Designing a minibinder against an Acinetobacter Sel1 repeat protein

The target is a Sel1 repeat protein from Acinetobacter. Its site spans several helices and adjoining loops, mixing tyrosines with acidic and basic side chains.

Target sequence: MTNDELIQKGRELVKQAVPDYEQAYKLLDLAYKRGSPEATYAIATWYLHGGHFLEQDYVKGTEYLKKAAEMKWPDAMYDLAVSYERGVYVSKNKKKAFLLYLQSALRGSSEAVYEVSRCYYFGIGTRKNKILGTIWYDRAEELGSVRNDS

Starting binder, 93 residues: MMEELKRRLREVIEDVEKYQKNPGKQEFYKKKILKKIKKILEDFPEFIAKQPAGAPMYFNSLRYRREVFEEEPHKVERLLARLQQFLEYLERQ

Predicted starting complex, target first:
Amino acid sequence: MTNDELIQKGRELVKQAVPDYEQAYKLLDLAYKRGSPEATYAIATWYLHGGHFLEQDYVKGTEYLKKAAEMKWPDAMYDLAVSYERGVYVSKNKKKAFLLYLQSALRGSSEAVYEVSRCYYFGIGTRKNKILGTIWYDRAEELGSVRNDS
Amino acid sequence: MMEELKRRLREVIEDVEKYQKNPGKQEFYKKKILKKIKKILEDFPEFIAKQPAGAPMYFNSLRYRREVFEEEPHKVERLLARLQQFLEYLERQ
Repeated sequence: MTNDELIQKGRELVKQAVPDYEQAYKLLDLAYKRGSPEATYAIATWYLHGGHFLEQDYVKGTEYLKKAAEMKWPDAMYDLAVSYERGVYVSKNKKKAFLLYLQSALRGSSEAVYEVSRCYYFGIGTRKNKILGTIWYDRAEELGSVRNDS
Repeated sequence: MMEELKRRLREVIEDVEKYQKNPGKQEFYKKKILKKIKKILEDFPEFIAKQPAGAPMYFNSLRYRREVFEEEPHKVERLLARLQQFLEYLERQ
């Protein structure tokens, strides 16, 4: 089975009437060991959120999150940027946060596009630039990650 | 209206923190959080439109943030960060 097939089967096991979280985790772990960034990120979210098969473990969750971000998974780069901006589970670093938001946006995260707009507009981790902030904000609105009433 | 908006944001932040700390009650707090954010989005658009541009920037992102939390609650840190950032912005105005 390919890594994508392992992950898809894991999702099916979670969606069953009686979910099989243990088997779903085993499939995710196999895909992780085979180098899947998506599976690495999924495991991170299970540790960070907790509740089902895994007890919540912020230390392990952050370790998997960093691995998935190193593999350029957009959601992982986004969530790690949030951690760096707030100083949660990592030492606060607004420059790293901005760069991770930007990398996430460039790899297709519509949510990260808004974050880049905010970072430019307010000078978070980058030199303040309201013109670039507005350009990125308009793009976020086109992508649907922000909605203005007019 | 500003103090009421700040008060409601603080209440939602508290519920999100309780959501994170209480895995056995997450569905209860999720429903509370979604309802309170919906009310904020309903009650404050005209007030926000009269504020400096930073306030609309944060406010207009809450609808999408609420949708993400509803569909993918494991992304709760994204919601918490936004609520805190918006409140901090308002407190400095």

Every structure here, and every gain, loss or tie, is an estimate from computation rather than a measurement. Each candidate carries swaps in the binder and is compared with the template, the best design so far.

The first candidate, Gly54→Phe + Arg78→Lys, is predicted to bind far less well. In the template, binder Arg78 in helix 4 forms salt bridges with target Asp75, Asp79 and Glu111, while binder Gly54 grazes target Tyr121 and Phe122. Lysine may not reproduce arginine's broad hydrogen bonding, but the candidate has no reliable placement, so the cause is uncertain.

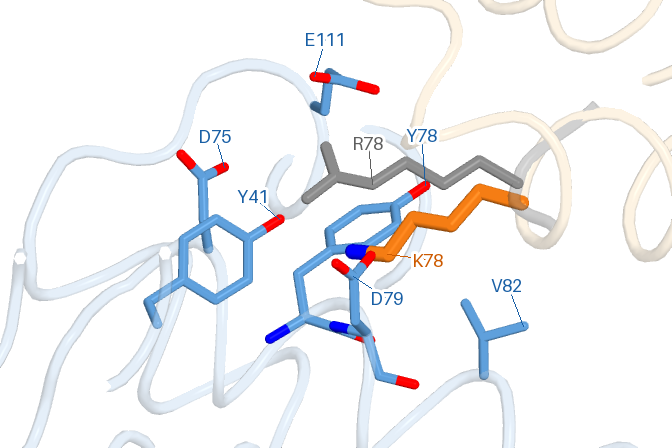
Arg78→Lys overlaid on the template's pose near target Asp75, Asp79 and Glu111, with the old side chain gray, the new orange and target residues blue. In every panel, a dashed line is a polar contact in that particular model; a bond that most other predictions lack is treated as absent in the text.

The Glu77→Ile + Arg78→Glu variant is expected to be much less able to bind. Binder position 77 trades a salt bridge with target Arg86 for contact with target Tyr89. Binder position 78 loses its salt bridges and puts a negative charge beside target Asp79, probably a repulsive pairing.

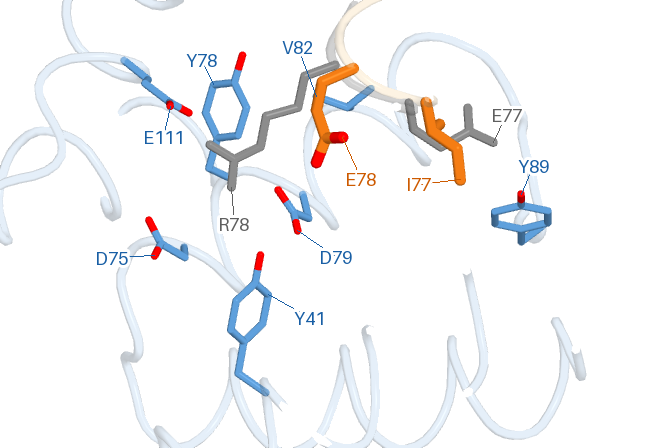
Arg78→Glu + Glu77→Ile with target Asp75, Asp79, Tyr89 and Glu111.

With Met57→Gln + Tyr58→Phe, both in helix 3, the modelled binder engages the target less strongly. Binder Met57 lies among target Tyr114, Tyr121, Phe122 and Tyr137, with a backbone hydrogen bond to Tyr114; polar glutamine retains only the Tyr137 contact. Binder Phe58 still meets target Arg118 and Phe122, making position 57 the likelier cause.

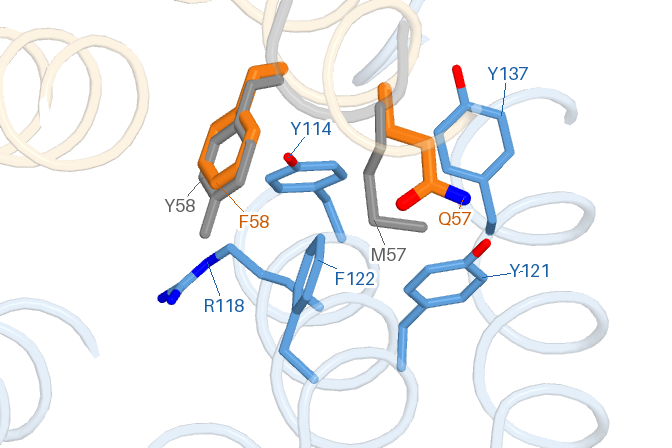
Met57→Gln + Tyr58→Phe with target Tyr114, Arg118, Tyr121, Phe122 and Tyr137.

The computed outcome of Lys75→Arg + Arg78→Lys is a large loss of binding. Binder Lys75, in a loop, originally pairs with target Asp75. Both swaps conserve charge, yet no dependable complex emerges. Lysine at 78 is shared with the first candidate, suggesting that positive charge alone is insufficient there.

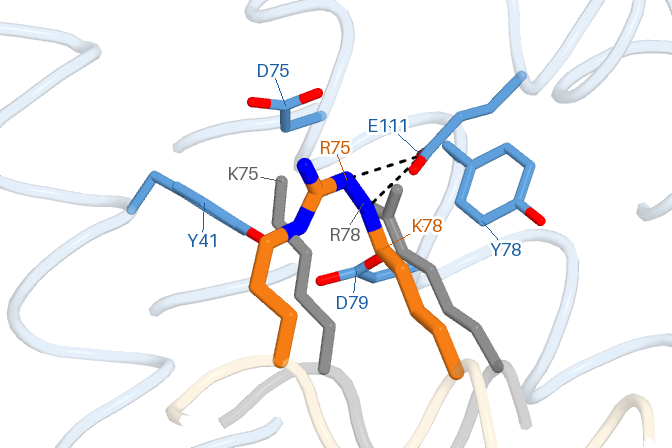
Arg78→Lys + Lys75→Arg with target Asp75, Asp79 and Glu111.

Prediction places Gln26→Arg + His74→Tyr above the template. Binder Gln26 in helix 2 only brushes target His49, whereas the longer arginine rests against it and hydrogen-bonds to it and to the backbone of target residues 49 and 50. In the binder's loop, Tyr74 keeps histidine's contacts with target Thr45 and His49. The new bonds plausibly help, and both swaps enter the template.

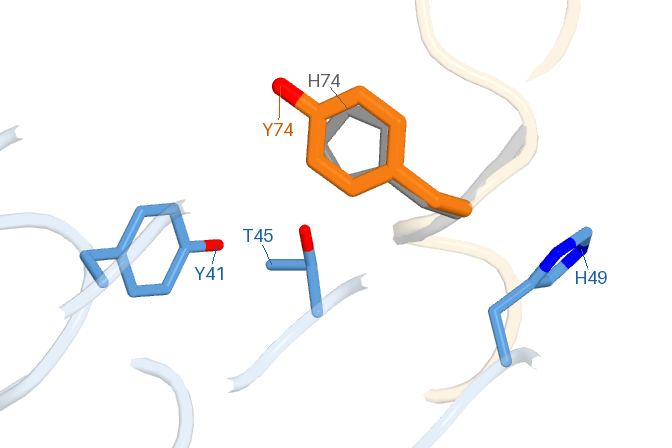
His74→Tyr with target Tyr41, Thr45 and His49.

Introducing Arg26→Tyr + Ala81→Gly + Arg82→Ile + Tyr89→Ile sharply decreases predicted affinity. Binder Tyr26 touches target His49 without arginine's hydrogen bonds. In helix 4, Ile82 gives up a salt bridge with target Glu115, Gly81 nearly loses target Arg86, and Ile89 still meets target Phe122. The lost polar contacts are likely culprits, and glycine may also loosen the helix.

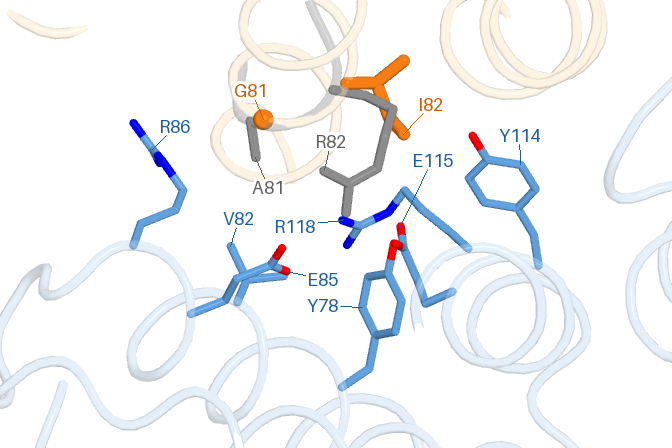
Arg82→Ile + Ala81→Gly with target Arg86, Tyr114, Glu115 and Arg118.

For Ala49→Ile + Ala53→Lys + Val76→Ala + Ala81→Glu, the modelled result is a steep loss. The first three new residues make no lasting target contact, while binder Glu81 reaches target Val82 and Arg86 but sits near the like-charged target Glu85. Binder Met57 also parts from target Tyr121 and Tyr137. Either disturbance could contribute.

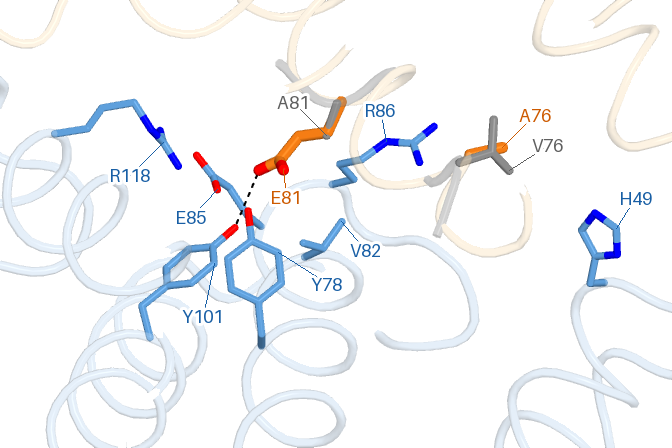
Ala81→Glu + Val76→Ala with target His49, Val82, Glu85 and Arg86.

The Ser61→Ile + Arg82→Pro variant is predicted to be far less able to bind. Binder position 61 loses target Tyr114, position 82 loses target Glu115 and Arg118, and the binder adopts a different pose. Proline lacks a backbone amide hydrogen and may disrupt helix 4.

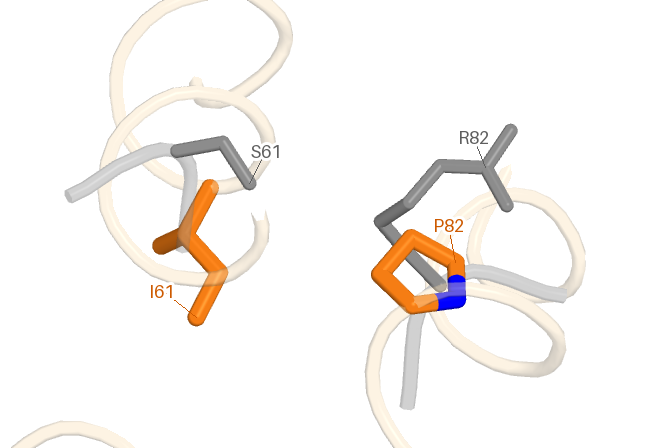
Arg82→Pro + Ser61→Ile, with the old binder overlaid on the new pose and no target residue near enough to draw.

With Tyr58→Trp + Arg63→Ala + Tyr74→Phe + Glu77→Asp, computed engagement is much weaker. The binder shifts: Trp58 leaves target Arg118 and Phe122, Ala63 cannot keep the salt bridge to target Asp149, and Phe74 only skims target His49. The shorter Asp77 loses a salt bridge with target Arg86 and a hydrogen bond to target Tyr89. No single swap can be blamed.

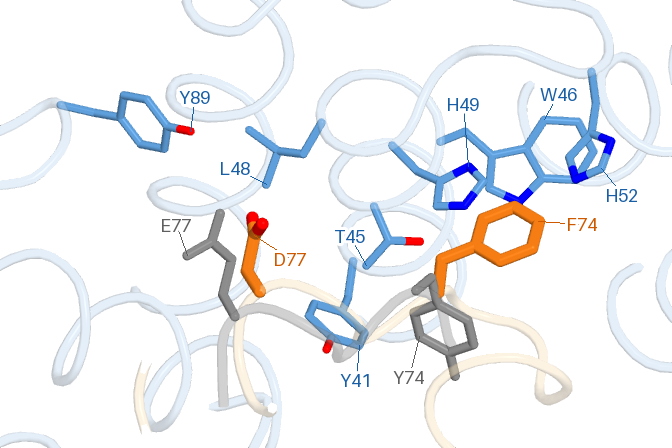
Tyr74→Phe + Glu77→Asp with target Thr45, His49 and Tyr89.

The expected outcome of Met57→Gln + Arg65→Tyr is a large loss of binding. Binder Gln57 again touches only target Tyr137. Binder Tyr65, in helix 3, hydrogen-bonds to target Tyr78 and Glu115 but surrenders arginine's salt bridges with target Glu111 and Glu115. A neutral ring probably suits this acidic patch less well.

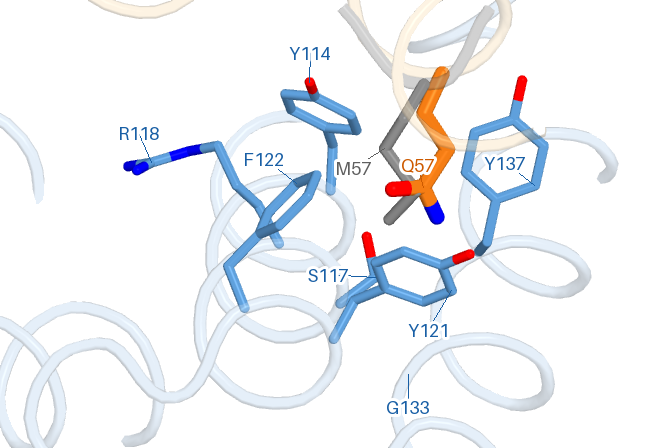
Met57→Gln with target Tyr114, Ser117, Tyr121, Phe122 and Tyr137.

Modelling places Val76→Leu + Gln84→Leu about level with the template, which is retained. Binder position 76 loses a marginal contact with target His49, and position 84 loses its hydrogen bond to target Arg86. Neither interaction appears essential.

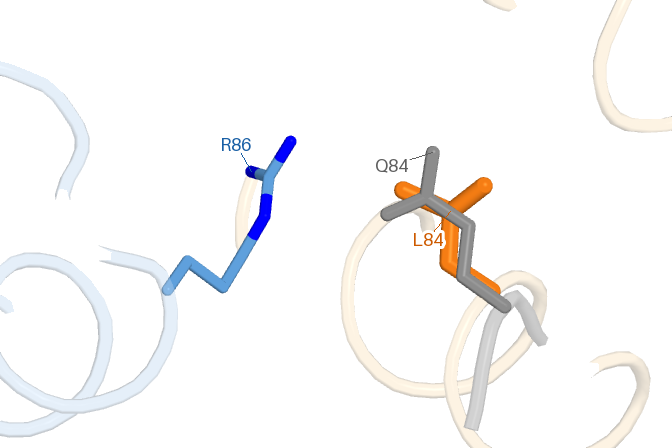
Gln84→Leu with target Arg86.

Introducing Pro56→Arg + Arg82→Lys increases predicted affinity. Binder position 56 in helix 3 hardly touches target Tyr137 before or after. Binder Lys82 keeps the salt bridge to target Glu115 and remains near the positive target Arg118, though no longer pressed against it. Elsewhere, binder Glu88 pairs with target Arg86 as binder Glu77 lets go. These contacts do not clearly explain the gain; removing a helical proline may help. Both swaps are carried forward.

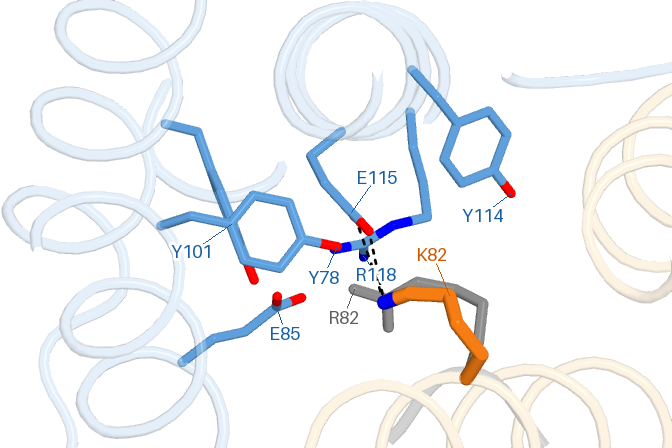
Arg82→Lys with target Tyr114, Glu115 and Arg118.

The computed effect of Met57→Tyr + Arg63→Ala + Tyr74→Met + Arg78→Trp is a heavy loss. Binder Tyr57 gains a hydrogen bond to target Glu115 but loses target Tyr121 and the backbone bond to target Tyr114. Binder Met74 stays against target His49. Binder Ala63 and Trp78 forfeit the salt bridges to target Asp149, Asp75, Asp79 and Glu111, probably a major cost.

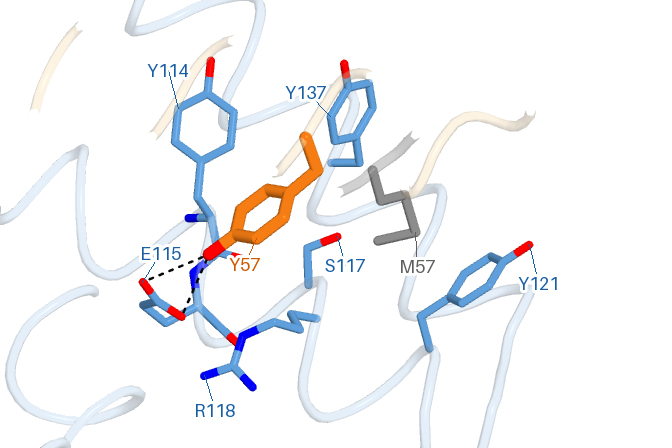
Met57→Tyr with target Tyr114, Glu115, Tyr121 and Tyr137.

The Arg26→Thr + Val68→Thr variant is expected to be less able to bind. Binder Thr26 no longer reaches target His49 or Gly50, and binder Tyr19 also leaves His49. Binder Val68 had only a glancing contact with target Glu111 to lose, so the result supports a role for Arg26.

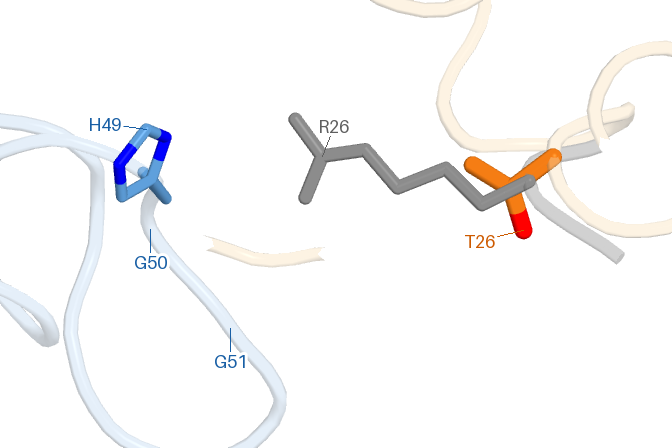
Arg26→Thr with target His49, Gly50 and Gly51.

With Asn60→Arg + Ser61→Met + Lys82→Phe + Gln85→Asp, the modelled binder engages far less strongly. Binder Arg60 keeps the bonds to target Tyr137 and Arg147 and adds a salt bridge to target Glu141, while Met61 still meets target Tyr114. Binder Asp85 pairs with target Arg86 and Arg118 but approaches target Glu85. Binder Phe82 abandons target Glu115, and Met57 loses its backbone bond. The new salt bridges apparently cannot compensate.

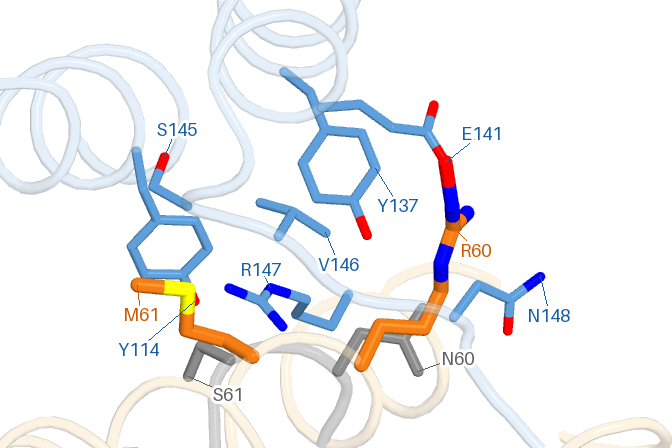
Asn60→Arg + Ser61→Met with target Tyr114, Tyr137, Glu141 and Arg147.

The predicted outcome of Ala53→Phe + Arg66→Tyr + Val68→Ala + Glu77→Gln is a gain in binding. Binder Ala53 in helix 3 scarcely reaches target Tyr121, whereas phenylalanine nestles against target Tyr121, Thr134 and Tyr137. Binder Gln77 preserves the hydrogen bond to target Tyr89, and Tyr66 and Ala68 make no persistent target contact. Added aromatic packing is the likeliest explanation, though it is not tested alone. All four swaps are kept.

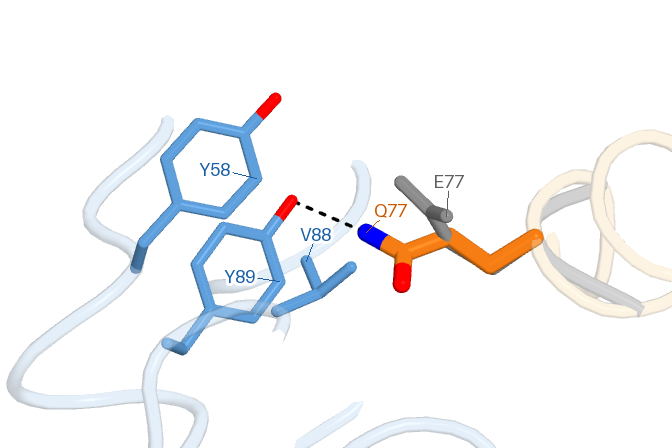
Glu77→Gln with target Val88 and Tyr89.

This last candidate is the best overall, predicted to bind far better than the start and with a confidently modelled interface. It carries Gln26→Arg + Ala53→Phe + Pro56→Arg + Arg66→Tyr + Val68→Ala + His74→Tyr + Glu77→Gln + Arg82→Lys.

Final sequence: MMEELKRRLREVIEDVEKYQKNPGKREFYKKKILKKIKKILEDFPEFIAKQPFGARMYFNSLRYRYEAFEEEPYKVQRLLAKLQQFLEYLERQ

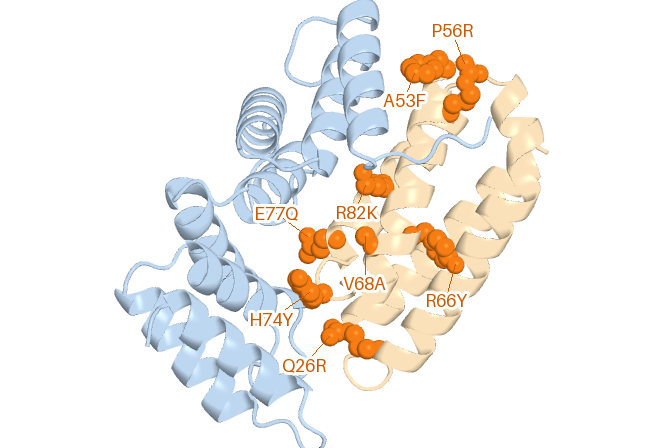
The final complex, with the target pale blue, the binder pale orange and side chains that differ from the start as orange spheres.

The predictions favor positive binder side chains facing the target's acidic residues: Arg78 at Asp75, Asp79 and Glu111, Arg65 at Glu111, lysine or arginine at position 82 by Glu115, and Arg63 at Asp149. They favor hydrophobic binder residues, Met57 and Phe53, against target Tyr121 and Tyr137, and a long hydrogen-bond donor, binder Arg26, at target His49 and Gly50, with binder Tyr74 also against His49. Binder positions 76 and 84 appear tolerant.

Because every swap was tested in combination, the cautions are inferences. The predictions argue against replacing binder Arg78, even with lysine, putting glutamine or tyrosine at 57, removing the charge at 82, placing acids beside target Asp79 or Glu85, and introducing proline or glycine into helix 4.